Scientist: The target is a DUF371 domain-containing protein, with this sequence: MEEQRKQYMFSCYGHPNILAKHVKTIEFTKDADLTERGDCIVGINSDFDINELKNFSKKVKFICSVIDPETGEKLQSEFKCFVNPDFSSDHEIVLRKSHFDSGRTFGFNLNRGANNLDRRMVELLKNPNQKMEVTIVEGWY

The starting minibinder is: MRYLEYDIVRLGSRGMTLSQLRDIERAHPELTPALRAALRSAPGLGSSELANALDRAREAEER

Modelled complex:
């Protein structure tokens, strides 16, 4: 019998001030606005549900996907981390390379920060109408 | 500081004003100098951006 992996998908949106430059973190927020000081935030207006997020444990992969509206091409970036069992935020998802633990931190030991989001995706995300689909998958190879 | 995150989220996605930040600072007299400095540098930030600044200041204090 093949082993089924727990998955959950949510959406977020772009913003002209998305820089995606932070080397140690990546973040998705329910905030509706963003300044350039939010250099780890790669998606705003997120629609995730904390009750779905709390179902994850151990190892997860985040698969971030956009569709280029001009070409139809699907662009993806992947991020891996360990789930923080103390995660309790209903407003943002923060992934960190460091071991710093807070209730806003969904994952630690992050393998790559926001600066590793595909730069073509970052350019598309400058448009506030650009949707990004984020899939969280439990486990990885 | 267990109530600080509640005050930040209550402000929502709007850019923070100096008056709102002053009210938060007033409500939390136990804030360290580093956390107060982070609040005072926050006008214009959304709630997640301010929370990031506070977490970075807390992380620095724990070293």
């Amino acid at each position: 019998m093949e082993e089924q992996r727990k998955q959950y998908m949510f959406s977020c949106y772009g913003h002209p001030n998305i820089l995606a430059k932070h080397v140690k973190t990546i973040e998705f927020t329910k905030d509706a606005d963003l300044t350039e000081r939010g250099d780890c935030i790669v998606g705003i207006n997120s629609d995730f549900d904390i009750n779905e997020l709390k179902n994850f444990s151990k190892k997860v992969k985040f698969i971030c996907s956009v569709i280029d509206p001009e070409t139809g091409e699907k662009l993806q970036s992947e991020f891996k981390c360990f789930v923080n069992p103390d995660f309790s935020s209903d407003h943002e998802i923060v992934l960190r390379k460091s071991h710093f633990d807070s209730g806003r931190t969904f994952g630690f030991n992050l393998n790559r920060g926001a600066n590793n989001l595909d730069r073509r995706m970052v350019e598309l995300l400058k448009n506030p109408n650009q949707k990004m689909e984020v899939t969280i998958v439990e486990g990885w190879y | 500081m267990r109530y600080l995150e509640y005050d930040i989220v209550r402000l929502g996605s709007r850019g923070m004003t100096l008056s709102q930040l002053r009210d938060i600072e007033r409500a939390h007299p136990e804030l360290t100098p580093a956390l107060r400095a982070a609040l005072r540098s926050a006008p214009g930030l959304g709630s997640s951006e301010l929370a990031n600044a506070l977490d970075r200041a807390r992380e620095a204090e724990e070293r």

Colleague: All structures and outcomes here are computed, not measured, with each effect inferred by comparing predicted interfaces.

Scientist: Binder Ser48, in helix 4, hydrogen-bonds to the target's Thr29, Asp31 and Glu92. Before I put S48D on the order sheet, does it hurt binding?

Colleague: Yes, predicted binding suffers badly, and the mutant has no reliable placement on the target. The swap probably forces a negative charge between two target carboxylates, where the serine hydroxyl can donate a hydrogen bond. The starting design remains the parent.

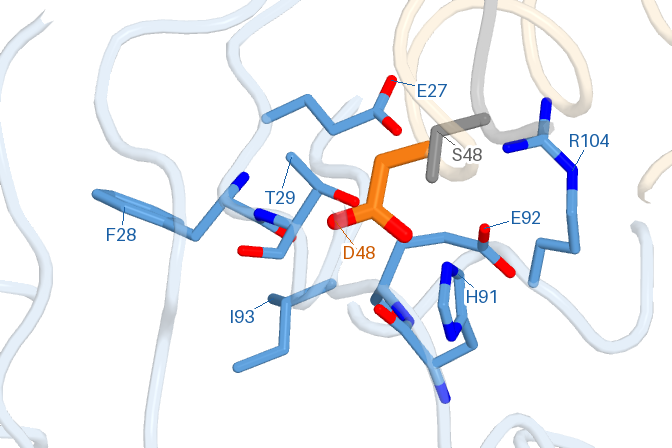
S48D overlaid on the parent's pose, with the old side chain gray, the new one orange, and target residues including Glu27, Thr29 and Glu92 blue. Here and below, any dashes link polar atoms that lie close in one sampled model; a bond that most other predictions lack is treated as absent in the text.

Scientist: Binder Glu5, in helix 1, has no consistent contact with the target. True or false: E5Y would boost affinity.

Colleague: True, predicted affinity goes up. Tyr5 rests against target Arg104, plausibly because an aromatic ring suits arginine's flat, charged end. Binder Val9 also gains contact with target His91, and binder Asp55 a hydrogen bond to target Ser102. This mutant becomes the parent.

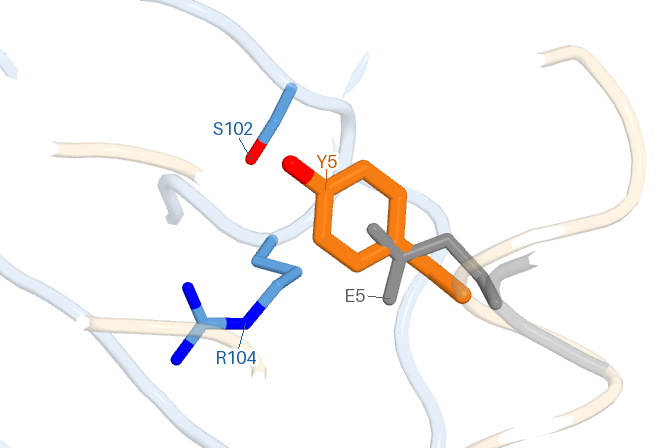
E5Y with target Ser102 and Arg104.

Scientist: Binder Asp55, in helix 4, forms salt bridges with the target's Arg96 and Arg104, touches its Phe100 and hydrogen-bonds to its Ser102. Does D55G strengthen or weaken the complex?

Colleague: It greatly weakens the modelled complex, leaving no dependable binding arrangement. Glycine has no side chain to pair with the arginines, and its flexibility may also loosen the helix. Asp55 stays.

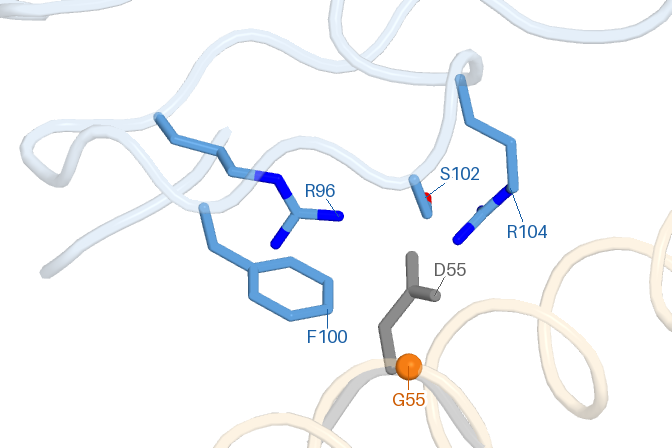
D55G overlaid on the parent's pose, with target Arg96, Phe100, Ser102 and Arg104.

Scientist: Binder Gly46, in the loop before helix 4, only grazes target Asp31. Before I order G46T, does it hurt binding?

Colleague: No, it is actually predicted to help. Thr46 hydrogen-bonds to target Asp31 and lies against Asp33 and Leu34 in the same target loop, so a small polar side chain seems to fill unused space. Other contacts shift: binder Arg56 gains packing against target His22, for example, while binder Leu45 and Glu49 lose theirs against target Thr35 and Leu34, respectively. The parent now carries E5Y and G46T.

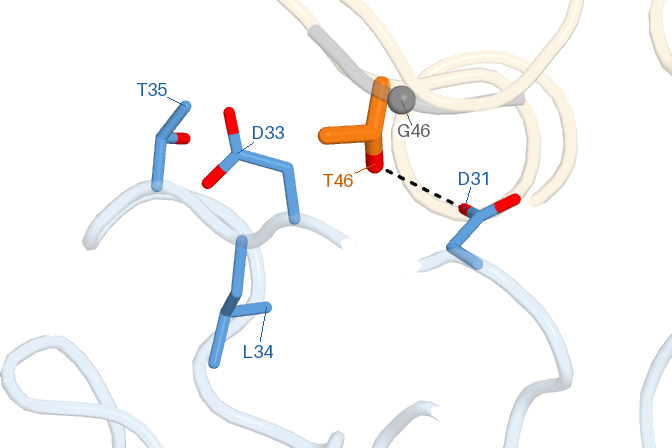
G46T with target Asp31, Asp33, Leu34 and Thr35.

Scientist: Binder Glu59, in helix 4, hydrogen-bonds to target Ser98 and leans on target Phe100. True or false: E59Q would boost affinity.

Colleague: False; computed affinity goes down. Gln59 still meets Phe100 but loses the bond to Ser98, perhaps because an amide is a weaker acceptor than a carboxylate. Binder Arg56 also lets go of target His22, and binder Glu62 of target Phe100. The parent keeps Glu59.

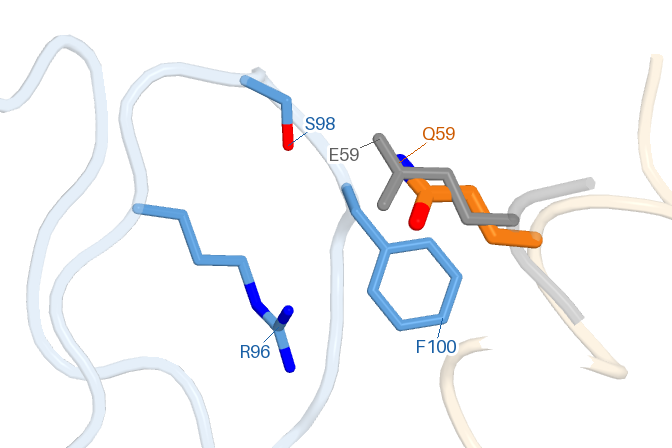
E59Q with target Arg96, Ser98 and Phe100.

Scientist: Binder Glu62 sits near the end of helix 4, against target Phe100. Does E62S strengthen or weaken the complex?

Colleague: It does neither, as predicted binding is about the same. Ser62 makes no lasting target contact, which suggests that this peripheral touch on Phe100 contributes little. The swap is not carried forward.

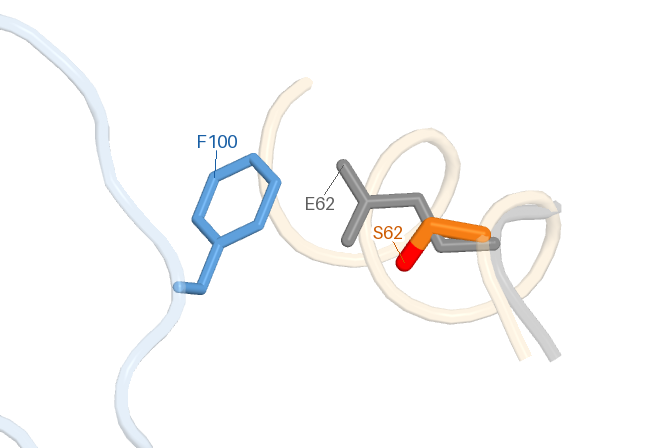
E62S with target Phe100.

Scientist: Binder Ser13, in a loop, nestles against target Asp31 and Ala32 and hydrogen-bonds to the latter's backbone. Before S13R goes on the order sheet, does it hurt binding?

Colleague: Yes, modelled binding suffers. Arg13 loses those contacts and finds no stable replacement, even with acidic target residues nearby. The long side chain probably cannot fit where serine tucks against the backbone. Ser13 stays.

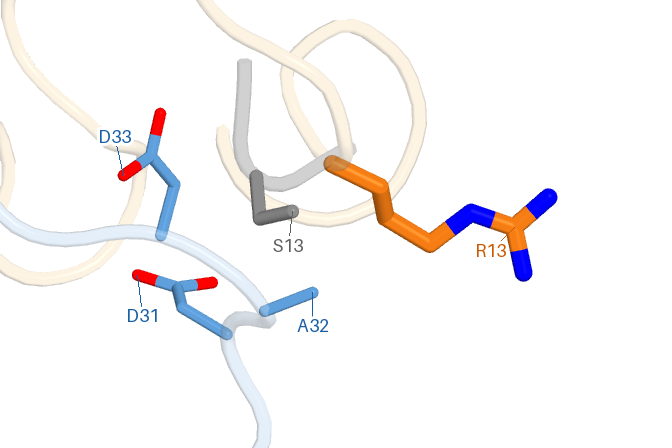
S13R with target Asp31, Ala32 and Asp33.

Scientist: Binder Leu45, in the loop before helix 4, lies against target Arg37. True or false: L45E would boost affinity.

Colleague: False; predicted affinity falls sharply. Yet Glu45 still touches Arg37 and adds a salt bridge to it, while binder Arg56 loses its hold on target His22. The contacts don't fully explain so large a drop. Leucine's nonpolar bulk may support the loop in a way that a charge pair cannot replace. The parent keeps Leu45.

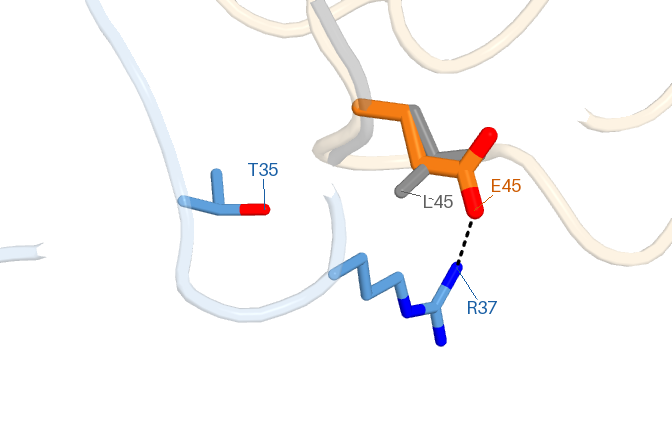
L45E with target Thr35 and Arg37.

Scientist: Back to binder Ser13, beside target Asp31 and bonded to the backbone of target Ala32. Does S13W strengthen or weaken the complex?

Colleague: It weakens it in the prediction. Like arginine, tryptophan makes no persistent target contact here. Its large ring system is probably too bulky for such a close approach between loops, so the parent is unchanged.

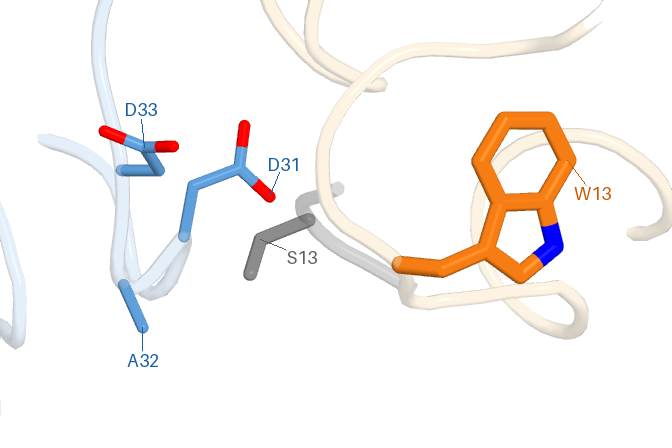
S13W with target Asp31, Ala32 and Asp33.

Scientist: Binder Asn52, in helix 4, hydrogen-bonds to target Glu27 and Arg104. Before I order N52H, tell me: does it hurt binding?

Colleague: Yes, binding is expected to suffer. His52 touches target Thr25 and Cys40 instead of making those bonds. Binder Ala51 also loses its backbone bond to target Arg104, and binder Arg56 its contacts with target His22. Asparagine's amide can donate to an acid while accepting from an arginine, and the ring apparently cannot match that geometry. Asn52 stays.

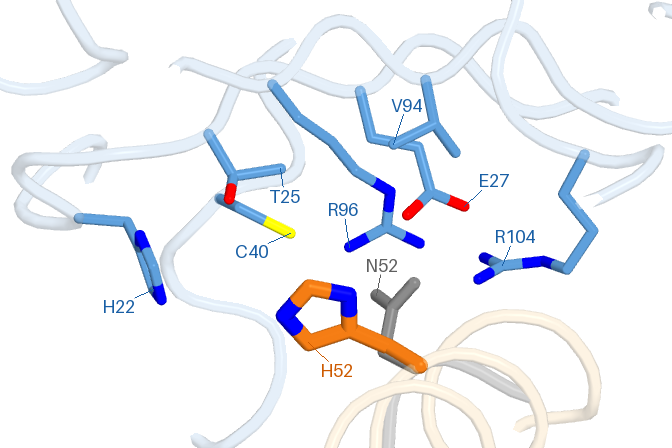
N52H with target residues including Thr25, Glu27, Cys40 and Arg104.

Scientist: Binder Ser41, in helix 3, hydrogen-bonds through its backbone to target Arg37. True or false: S41Y would boost affinity.

Colleague: False; computed affinity drops a long way. Tyr41 only brushes Arg37, and the backbone bond is gone. Binder Glu49 picks up contact with that arginine, but binder Tyr5 loses its packing against target Arg104, and binder Ser13 against target Asp31 and Ala32. Such scattered losses suggest that the bulky ring shifts how the whole binder sits. The parent keeps Ser41.

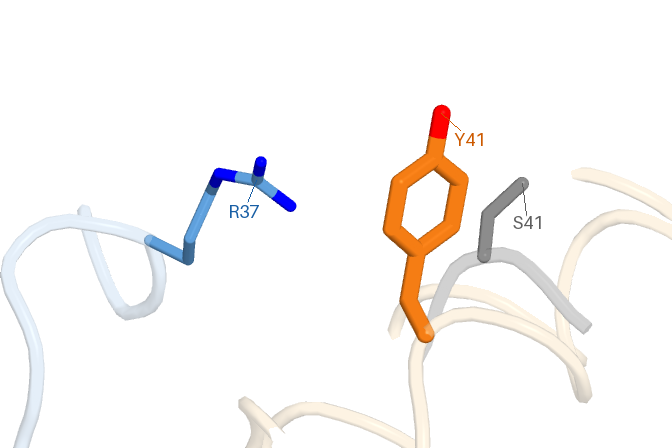
S41Y with target Arg37.

Scientist: Binder Tyr5, in helix 1, rests on target Arg104. Does Y5W strengthen or weaken the complex?

Colleague: It weakens the predicted complex. Trp5 still rests on Arg104, so the contacts don't explain the difference. Tyrosine's size and shape may simply fit better, and it stays.

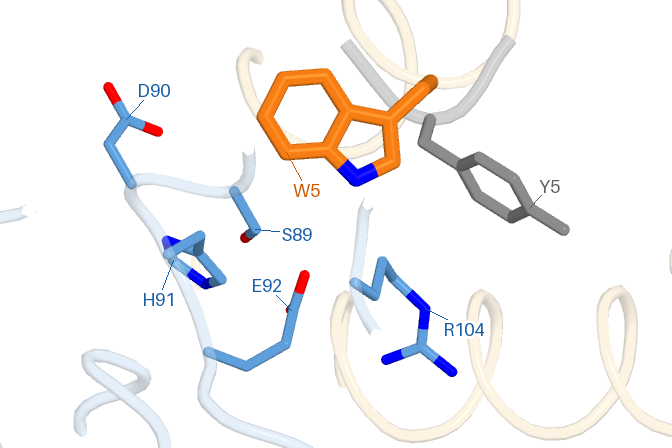
Y5W with target residues including Ser89, His91, Glu92 and Arg104.

Scientist: Take binder Glu59 again, bonded to target Ser98 and touching target Phe100. Before I put E59A on the order sheet, does it hurt binding?

Colleague: Yes, predicted binding suffers. Ala59 keeps the Phe100 contact but has no side-chain group to bond with Ser98. As with glutamine, binder Arg56 and Glu62 part from target His22 and Phe100, respectively. Both swaps suggest that the carboxylate helps seat this end of the helix, so Glu59 stays.

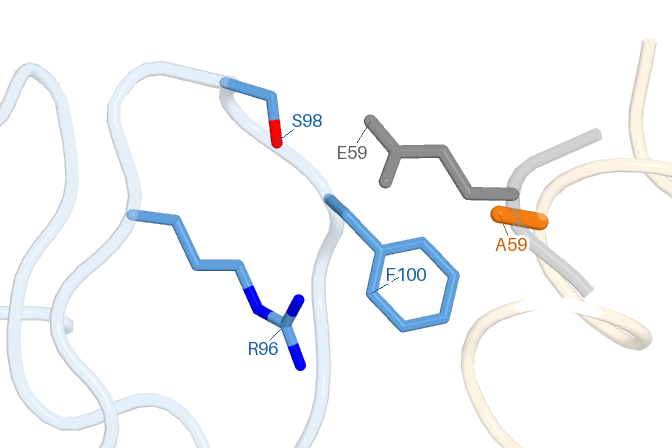
E59A with target Arg96, Ser98 and Phe100.

Scientist: In the parent that now includes Thr46, binder Asp55 still pairs with target Arg96 and Arg104 and contacts target Phe100 and Ser102. True or false: D55G would boost affinity in this background.

Colleague: False; modelled affinity again falls steeply. This time the binder can be placed, but Gly55 holds on to nothing in the target. Binder Ser47 also loses its hydrogen bonds to target Asp31 and His91, and binder Arg56 its packing against target His22. Asp55 seems to anchor the helix well beyond its own position, and the parent retains it.

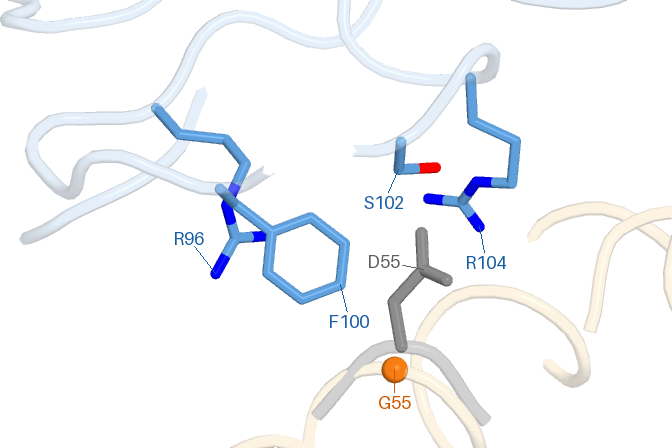
D55G with target Arg96, Phe100, Ser102 and Arg104.

Scientist: Binder Ser13 still sits against target Asp31 and Ala32, with its bond to the alanine's backbone. Does S13E strengthen or weaken the complex?

Colleague: It is predicted to weaken it. Glu13 keeps that bond and still touches Asp31, but brings its own negative charge close to the aspartate. Repulsion is the likely cost, so Ser13 stays.

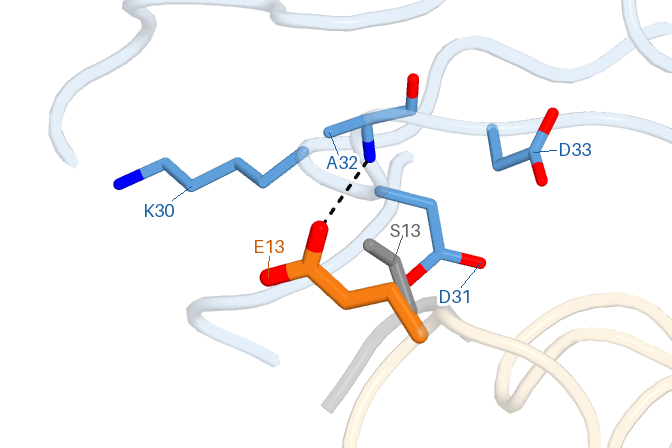
S13E with target Lys30, Asp31, Ala32 and Asp33.

Scientist: Binder Arg58, in helix 4, lies against target Phe100. Before I order R58K, does it hurt binding?

Colleague: No, it's essentially neutral in the prediction. Lys58 touches Phe100 too, and binder Tyr5 gains contact with target Ser102. Either long, positively charged side chain seems able to cover the ring. With no clear gain, the parent keeps Arg58.

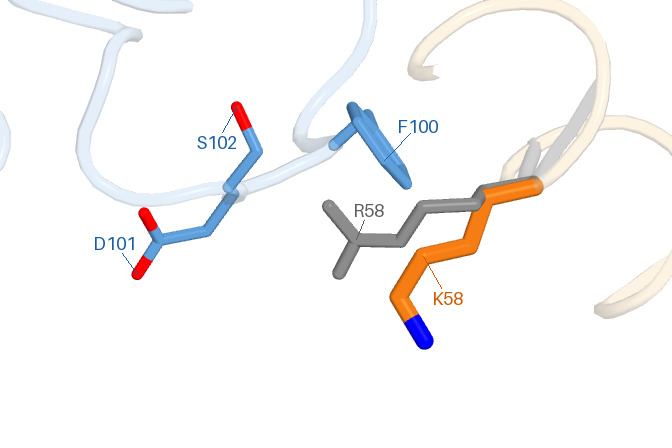
R58K with target Phe100, Asp101 and Ser102.

Scientist: Binder Asp55 bridges target Arg96 and Arg104, alongside its contacts with target Phe100 and Ser102. True or false: D55E would boost affinity.

Colleague: False; predicted affinity goes down. Glu55 preserves all those interactions and adds packing against Arg104, while binder Glu62 slips off target Phe100. That loss costs little in E62S, so the contacts offer no clear explanation. The extra methylene may strain the fit to the arginines. Asp55 stays.

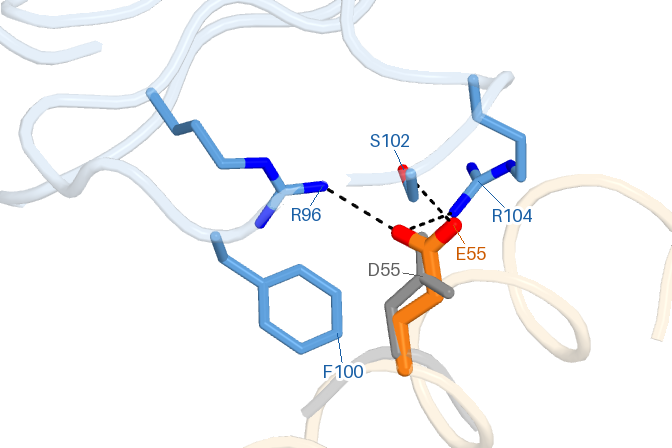
D55E with target Arg96, Phe100, Ser102 and Arg104.

Scientist: Binder Asn52 links target Glu27 and Arg104 through hydrogen bonds. Does N52R strengthen or weaken the complex?

Colleague: It weakens the computed complex. Arg52 trades those bonds for other target contacts: a salt bridge with Asp39, hydrogen bonds to His22 and the Arg37 backbone, and packing against Cys40. Meanwhile binder Arg56 loses target His22. The new arginine probably competes for its neighbor's partners while leaving asparagine's job undone. The parent keeps Asn52.

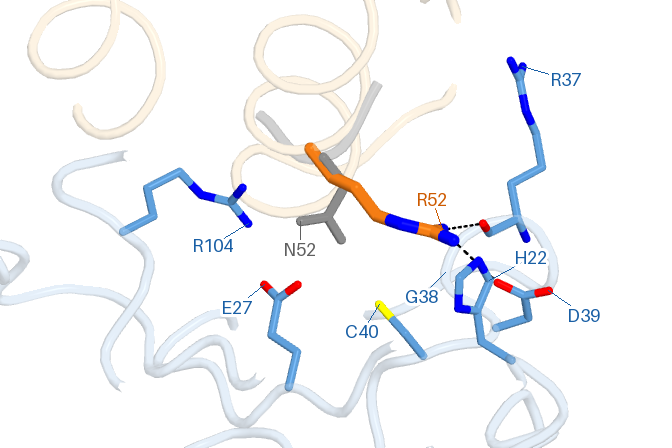
N52R with target residues including His22, Glu27, Arg37, Asp39 and Arg104.

Scientist: Consider binder Asp55, with its salt bridges to target Arg96 and Arg104 and its contacts with target Phe100 and Ser102. Before I put D55Y on the order sheet, does it hurt binding?

Colleague: Yes, predicted binding suffers severely. Tyr55 lies against Arg96 and Phe100, but the salt bridges and the Ser102 bond vanish. Binder Tyr5 gains bonds to target Ser89 and Glu92, while binder Ala51, Arg56 and Glu59 lose interactions with target Arg104, His22 and Ser98, respectively. A large neutral ring apparently cannot stand in for a compact negative charge. Asp55 stays.

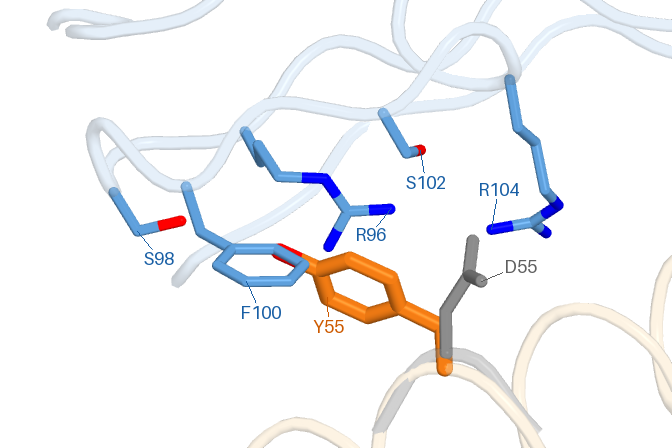
D55Y with target Arg96, Ser98, Phe100, Ser102 and Arg104.

Scientist: Which design comes out best overall?

Colleague: The one carrying E5Y and G46T, which is predicted to bind far better than the starting design and has a confidently modelled interface. Its sequence is: MRYLYYDIVRLGSRGMTLSQLRDIERAHPELTPALRAALRSAPGLTSSELANALDRAREAEER

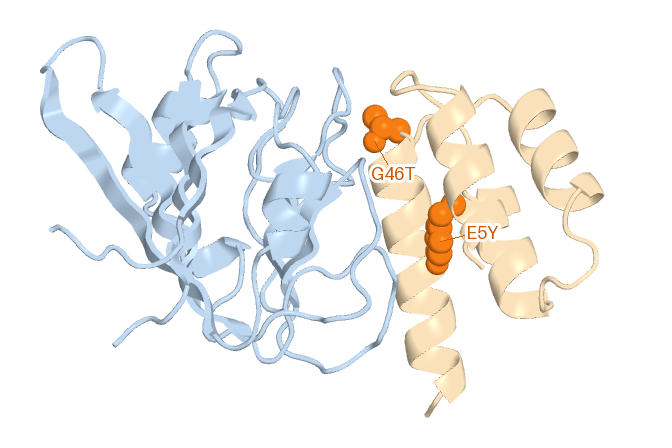
The whole final complex, with the target pale blue, the binder pale orange, and the side chains from E5Y and G46T as orange spheres.

Scientist: So what does this target want from a binder?

Colleague: The predictions favor a closely matched polar face on binder helix 4. Position 55 needs a short acid for target Arg96 and Arg104, and even glutamate falls short. Position 52 favors a compact amide between target Glu27 and Arg104, position 48 a small hydroxyl among target Thr29, Asp31 and Glu92, and position 59 a glutamate reaching target Ser98. Binder Ser47, Glu49 and Arg56 add to this network, though no swap tests them directly.

Around that helix, the preferred binder residues are tyrosine at 5 against target Arg104, threonine at 46 and serine at 13 against the target's Asp31 loop, and leucine at 45 and serine at 41 beside target Arg37. Binder positions 58 and 62 look more forgiving, accepting lysine and serine, respectively.

The predictions argue against acids at binder positions 13, 45 and 48, bulky replacements at 13, 41 and 52, tryptophan at 5, and removing the charge at 55 or 59. They favor filling unused space while preserving the existing hydrogen bonds, since even a new salt bridge can come with weaker predicted binding.